The site on this Veillonellaceae bacterium WH2 domain-containing protein posed a mixed chemical problem: a strand with backbone groups available for hydrogen bonding, flanked by largely apolar side chains. A binder had to satisfy the former while covering the latter. All structures and outcomes here were predicted by computation, and none was measured.

Target: MSKYDDLCAEYQQASARFNQYADYCYTFTDEFFTGLKEYLDCPDDTIKFYAPQDMLDIKQGCDLKKALLHSPDGYYSLCFSLTLKNSGEQDVVLAALRIKKASDYFLVKVGLSRKEFEISAKEDFIPAFDYIYDSIKNYYQRDGFIKSTSNPIGFAV

Starting design, a 70-residue minibinder: MSEAQKILLRHLAILYGGAKFSTDAEKVIKAVEYVVDNADHIIYLGVENQEEVIEEMREALKEFKKEVGQ

Backbone model:
């Protein structure tokens, strides 16, 4: 076996290890969003995915495989949106998700503050889902959304 | 790069999780206009001071537009 053949074998083995890592991260991310949809009990079309560089066009999502962007630190990054409906109006929740596989668990950073979770079993998703749910709930429960209906003043606005 | 442009790019990164944005003036203006025009209907998960970030962007956008003649 030549030294050239040895180098090609090393390249092939490194490529295989990377492809396996990519497959693990994709499968995990698919499971994460399947779980999130079940947790929220939301319609399938209310969640969309975006590659981080494409976040500005939130009306057009892409499939999950295209949304995942690998970075040199070993994290895959994507953005997702959740559409919330109110009588023909809509709000859009926009969040980052970053995933890295360790030996026996996944490190997950949720949201733009990068809140971190370690996930090795299905029940470990729940703290991350609670964080997403509570963050949205707290946004709507801010004092700015509580309006008093005291004596109205009759004037045009 | 002007201070207004630095503020806009930094705040876009805060809202969009460190995503890299073009430094091209027209693309920066378009991105920030999308944010400030839709801010009442977009919830940026995990951003503690979303309203403050967006207001600072609104102010810096006015300054940047003056600088580039828009």
């Amino acid at each position: 076996m030549s030294k050239y053949d040895d180098l090609c074998a090393e390249y092939q083995q490194a490529s295989a290890r990377f492809n396996q890592y990519a497959d693990y991260c994709y499968t995990f991310t698919d499971e994460f969003f399947t779980g999130l949809k079940e947790y929220l009990d939301c319609p399938d079309d209310t969640i969309k995915f975006y590659a981080p560089q494409d976040m500005l066009d939130i009306k057009q999502g892409c499939d999950l495989k295209k949304a995942l962007l690998h970075s040199p630190d070993g994290y895959y990054s994507l953005c997702f949106s959740l559409t919330l409906k109110n009588s023909g109006e809509q709000d859009v929740v926009l969040a980052a998700l970053r995933i890295k596989k360790a030996s026996d668990y996944f490190l997950v950073k949720v949201g733009l503050s990068r809140k971190e979770f370690e996930i090795s079993a299905k029940e470990d998703f729940i703290p991350a889902f609670d964080y997403i749910y509570d963050s949205i709930k707290n946004y709507y429960q801010r004092d700015g959304f509580i309006k008093s209906t005291s004596n109205p003043i009759g004037f045009a606005v | 790069m002007s201070e207004a442009q630095k503020i806009l790019l930094r705040h876009l990164a805060i809202l969009y999780g460190g995503a890299k944005f073009s430094t091209d003036a027209e693309k920066v203006i378009k991105a920030v206009e999308y944010v400030v025009d839709n801010a009442d209907h977009i919830i940026y998960l995990g951003v503690e001071n979303q309203e403050e970030v967006i207001e600072e962007m609104r102010e810096a956008l006015k300054e940047f537009k003056k600088e580039v003649g828009q």

Each mutant was made from the best design so far, the current lead, and compared with it. Substitutions always refer to the binder.

## Mutant 1: I43D

The binder's Ile43 paired its backbone with the target's Val92 and Leu94 and rested its side chain against Val93, Tyr139 and Tyr140. Aspartate ranked far lower, with no reliable binding mode. Burying a carboxylate on this hydrophobic patch probably cost too much desolvation.

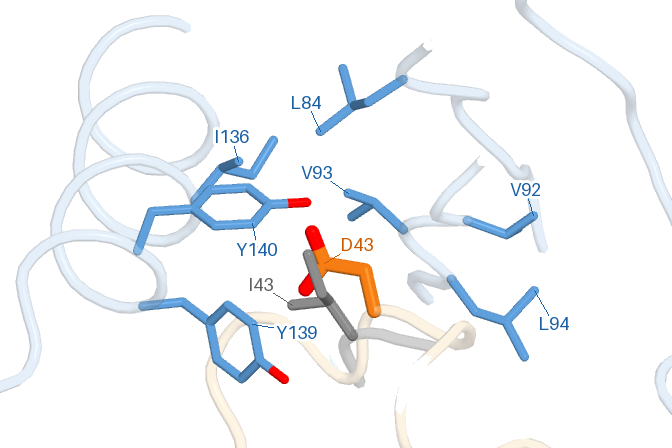
I43D overlaid on the earlier pose near target Val93, Tyr139 and Tyr140, with the old side chain gray, the new one orange and target residues blue. In every panel, a dashed line is a polar contact in that particular model; the discussion ignores those that don't recur across predictions.

## Mutant 2: G17E/K20D/Y34N/G46F

Gly17 made a backbone hydrogen bond to the target's Arg98, Lys20 had no persistent partner, Tyr34 lay against Ile58, and Gly46 grazed Ser113 and Tyr131. The combination ranked higher and became the current lead.

Glu17 kept the Arg98 bond and added hydrogen bonds to the backbone of the target's Ala96 and Leu112. Phe46 settled against the target's Ala95, Val110, Gly111, Tyr131 and Ser135. Asn34 met Leu56 and hydrogen-bonded to the Ile58 backbone, while Asp20 brushed Gln53. Replacing two glycines plausibly filled vacant surface, although no single substitution could be credited.

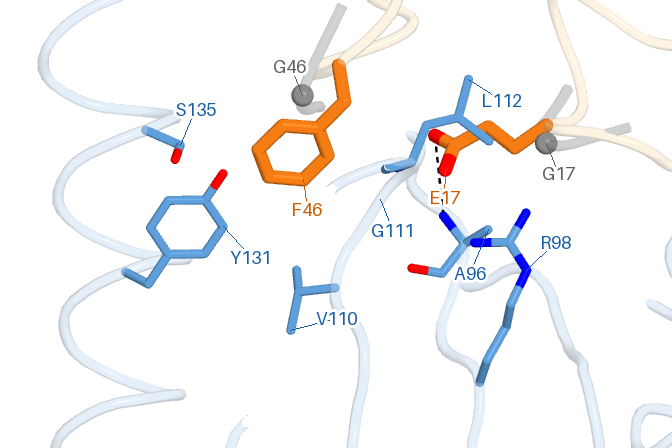
G17E and G46F with target Ala96, Arg98, Val110, Leu112 and Tyr131.

## Mutant 3: Y16F/A31L

Tyr16 sat against the target's Met55 and Leu94, and Ala31 only just reached Met55. This pair also ranked higher and was carried forward. Phe16 added the target's Pro52 to its contacts, and Leu31 engaged Met55 more fully. Shedding a hydroxyl, adding aliphatic bulk, or both may have suited these greasy surroundings.

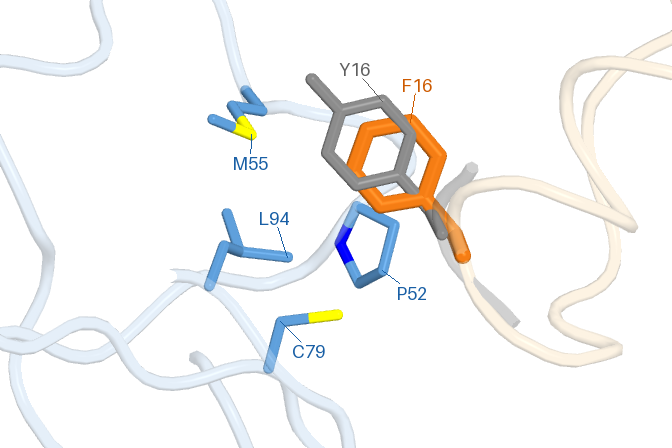
Y16F with target Pro52, Met55, Cys79 and Leu94.

## Mutant 4: F21E/L45F

Phe21 covered the target's Pro52 and Gln53. Leu45 nestled among the target's Val93, Ser135 and Ile136, its backbone bonded to Leu94. The double substitution was expected to hurt badly, and the binder could not be placed with confidence. Either the charge beside proline or a ring crowding the leucine's niche could have been responsible.

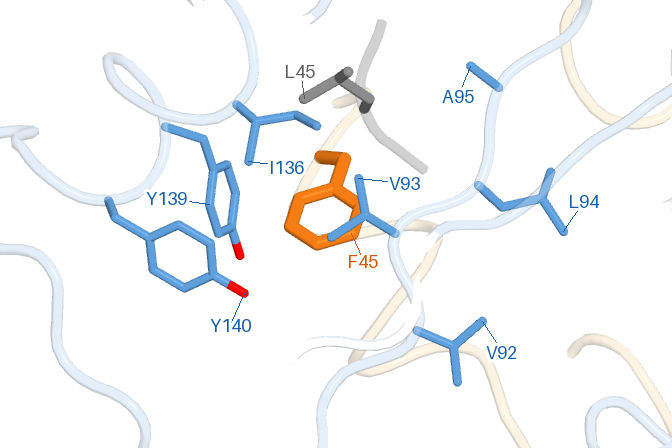
L45F overlaid on the earlier pose, with target Val93, Leu94 and Ile136.

## Mutant 5: L45V

Here Leu45 alone changed, at its contact with the target's Val93, Ser135 and Ile136. Valine ranked far below the current lead and gave no dependable pose. Hydrophobicity was apparently not enough: a shorter, β-branched side chain probably could not reproduce leucine's fit.

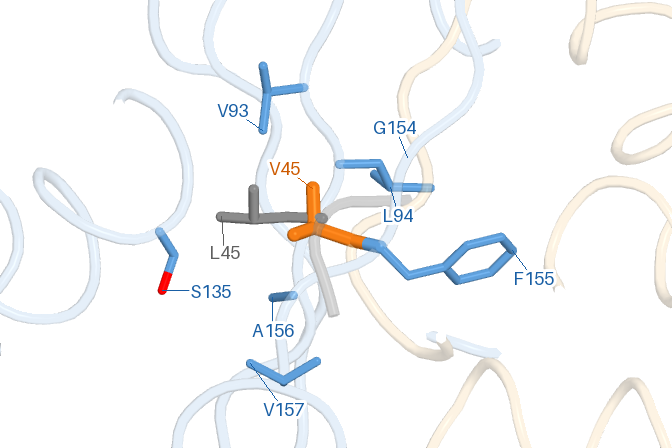
L45V with target Val93, Leu94 and Ser135.

## Mutant 6: E17G/D20P/A25P/N34S

Glu17 bonded to the backbone of the target's Ala96 and Leu112, Asp20 skimmed Gln53, and Asn34 touched Leu56. Ala25 had no lasting target contact. Together the substitutions ranked much lower.

Gly17 had only a backbone bond to the target's Arg98, Pro20 reached Leu69, Ser34 grazed Met55 and Leu56, and Pro25 stayed clear. The backbone bond between binder His41 and target Val92 also disappeared. Losing the glutamate's bonds was a plausible cause, though the prolines could have distorted the binder too.

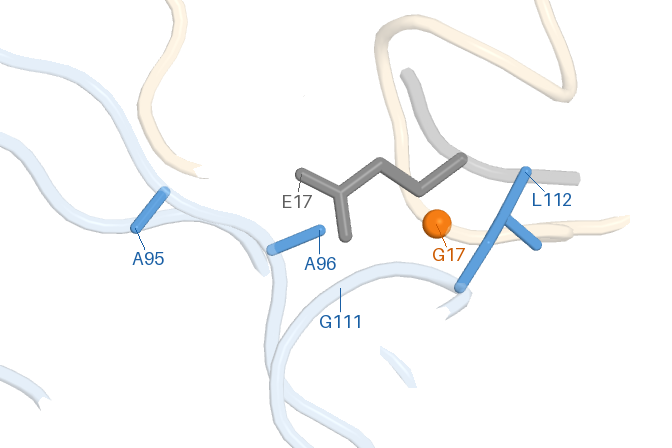
E17G with target Ala95, Ala96, Gly111 and Leu112.

## Mutant 7: F21W

Phe21 lay across the target's Pro52 and Gln53. With tryptophan there, the design ranked lower. The indole kept only Gln53, and the binder also lost contacts from Ala19 to Pro52 and Asn38 to Ile58, along with Glu17's bond to Ala96. The larger ring may have nudged the binder out of position.

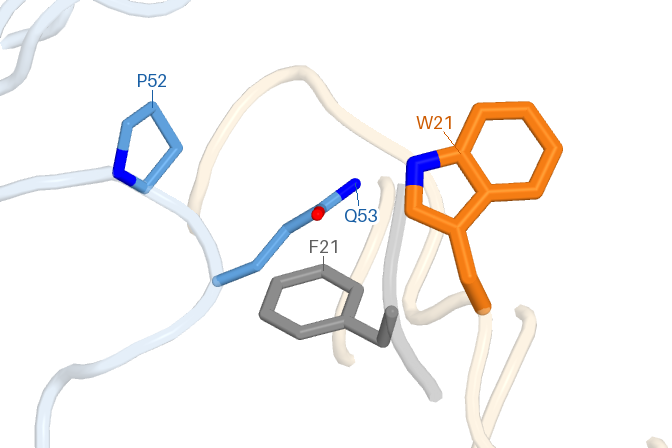
F21W with target Pro52 and Gln53.

## Mutant 8: E17Y

Glu17 fitted against the target's Ala96, Gly111 and Leu112, with hydrogen bonds to the main chain. Tyrosine was expected to hurt severely, leaving the docking uncertain. A carboxylate can accept bonds from several backbone amides at once, which presumably neither a bulky phenol nor the earlier glycine could imitate.

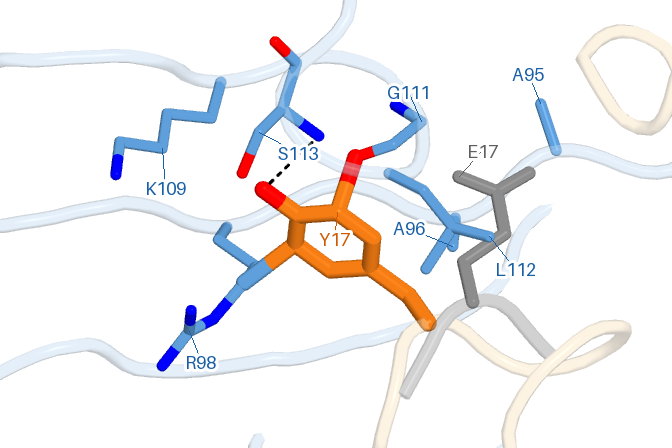
E17Y with target Ala96, Arg98, Gly111 and Leu112.

## Mutant 9: N38W/D40T

Asn38 leaned on the target's Ile58, while Asp40 made glancing contact with Lys147. This mutant ranked far lower and yielded no trustworthy complex. Tryptophan may have been too large beside the paired strands, but its effect could not be separated from losing the aspartate.

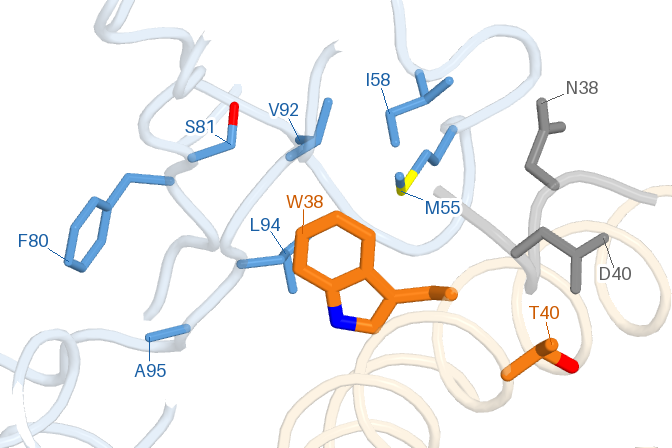
N38W and D40T overlaid on the earlier pose, with target Met55, Ile58, Val92 and Leu94.

## Mutant 10: F46T

The Phe46 ring spanned the target's Ala95, Val110, Gly111, Tyr131 and Ser135. Threonine sent the design far down the ranking, without a convincing pose. This single change suggested that the ring mattered in its own right, probably because a small polar side chain could not cover so broad a surface.

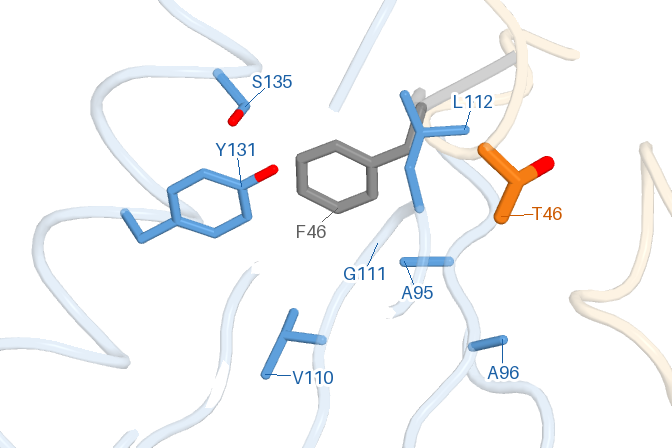
F46T with target Ala95, Val110, Tyr131 and Ser135.

## Mutant 11: N34Y

Asn34 contacted the target's Leu56, and this substitution restored the starting residue. It ranked far lower, with no well-defined binding mode. Tyrosine had lain against the target's Ile58 in the starting design, so the contacts did not explain the result. Perhaps the intervening substitutions had left less room for it.

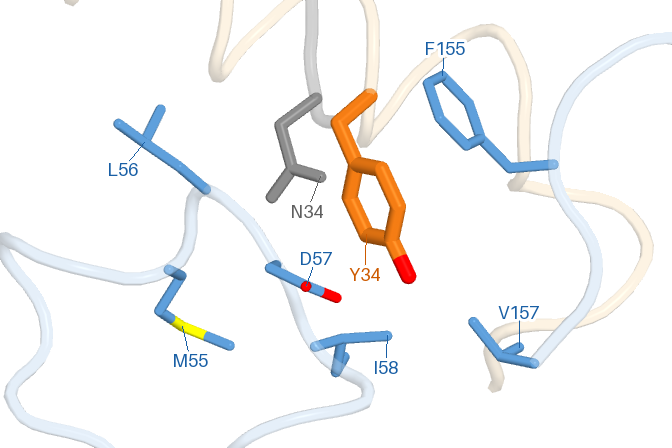
N34Y with target Met55, Leu56, Asp57 and Ile58.

## Mutant 12: H41N/F46G

His41 paired through its backbone with the target's Val92, and Phe46 occupied the surface between Val110 and Tyr131. The pair was expected to hurt greatly, and placement became unreliable. Removing the ring seemed the likelier cause, given the threonine result. However, the starting design had docked with Gly46, and Asn41 was never tested alone.

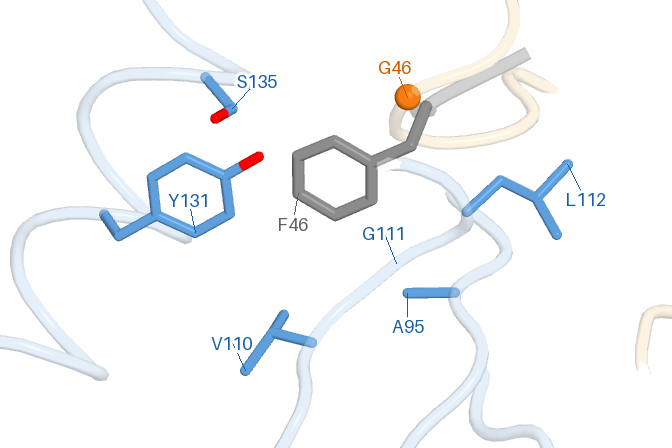
F46G with target Ala95, Val110, Gly111 and Tyr131.

## Mutant 13: Y44I

Tyr44, in the binder's strand, lay over the target's Leu94. Isoleucine ranked far lower and produced no credible pose. Since isoleucine favors strands and is hydrophobic, that one contact hardly explained the loss. The aromatic ring may also have supported the binder's own fold.

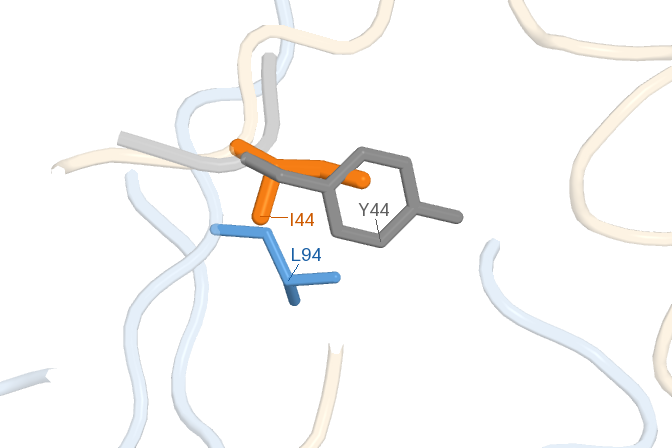
Y44I with target Leu94.

## Mutant 14: D20S/F46L

Asp20 was at the fringe of the target's Gln53, whereas Phe46 had extensive contact around Ala95, Val110 and Tyr131. Again the mutant ranked much lower, its position unresolved. Leucine kept the hydrophobicity but perhaps lacked the ring's flat breadth, although Ser20 could have contributed.

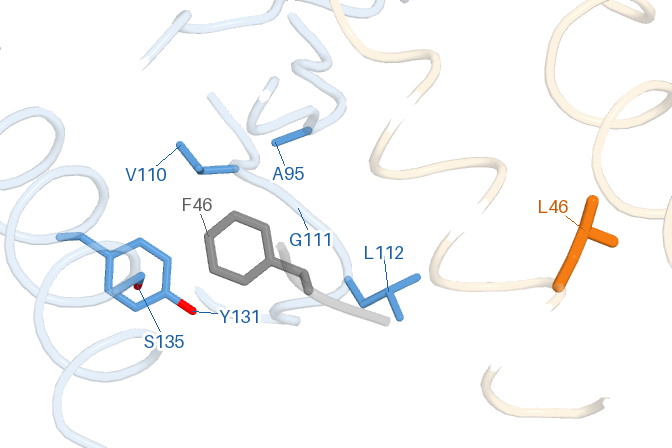
F46L overlaid on the earlier pose, with target Ala95, Val110, Tyr131 and Ser135.

## Mutant 15: I42V

Ile42, in the binder's strand, touched the target's Ile58. Valine was expected to help, and this mutant became the current lead. Val42 kept the same partner, so the contacts offered no clear explanation. Trimming one carbon may have eased crowding while preserving the β-branching that suits a strand.

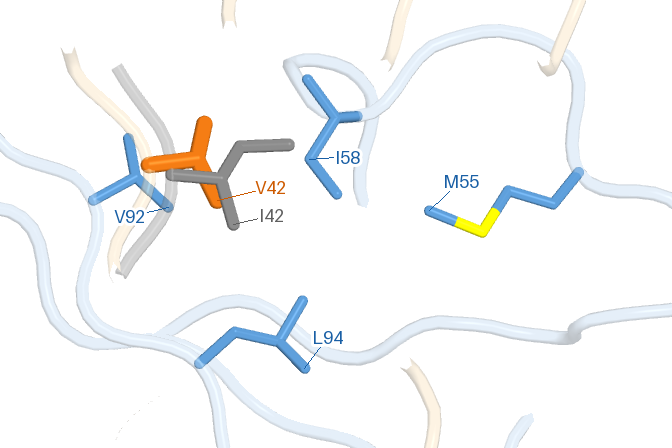
I42V with target Met55, Ile58, Val92 and Leu94.

## Mutant 16: F21H/L45M

Phe21 rested on the target's Pro52, and Leu45 remained against Val93, Ser135 and Ile136. These substitutions ranked far lower, and no secure pose emerged. Histidine's polarity or methionine's flexible, unbranched chain could each have spoiled the fit, consistent with the earlier changes at both positions.

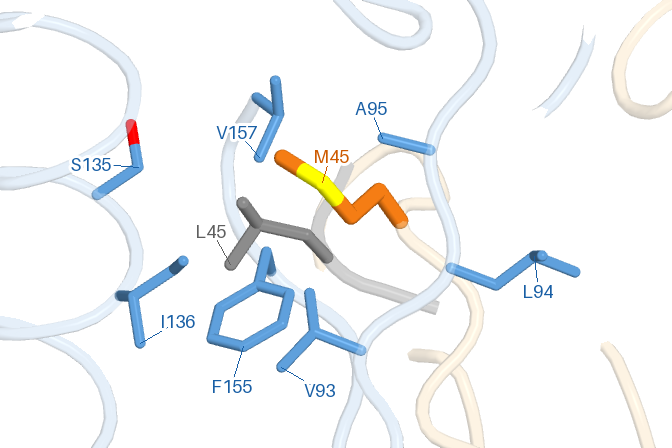
L45M with target Val93, Leu94, Ser135 and Ile136.

## What the target wants

The best design was mutant 15, carrying Y16F/G17E/K20D/A31L/Y34N/I42V/G46F. It ranked far higher than the start, with a confidently predicted interface.

Final design: MSEAQKILLRHLAILFEGADFSTDAEKVIKLVENVVDNADHVIYLFVENQEEVIEEMREALKEFKKEVGQ

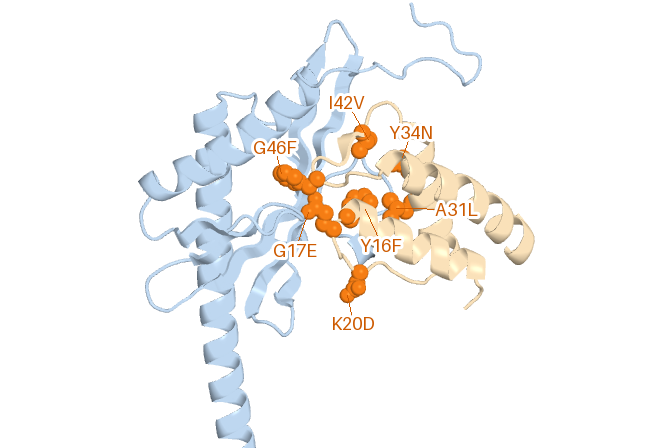
The final complex, with the target pale blue, the binder pale orange and side chains that differ from the start as orange spheres.

The predictions favored backbone pairing from binder positions 41, 43 and 45 to the target's Val92 and Leu94, supported by closely fitted side chains. These were Ile43 against the target's Tyr139 and Tyr140, aromatic Tyr44 over Leu94, Leu45 against Val93 and Ile136, and a broad Phe46 ring by Val110 and Tyr131. At position 42, valine was preferred to isoleucine beside the target's Ile58.

Beyond the strand, they favored Glu17 bonding to the backbone of the target's Ala96 and Leu112, Phe21 on Pro52, and a compact, polar Asn34 by Asp57 and Ile58. Phe16 and Leu31, tested only together, suited the surface around the target's Met55.

The changes to avoid, by these predictions, were a negative charge at binder position 43, smaller side chains at 45 or 46, loss of the ring at 44, and larger aromatics at 17, 21 or 34. Hydrophobic replacements often ranked lower too, suggesting that shape mattered as much as apolar character.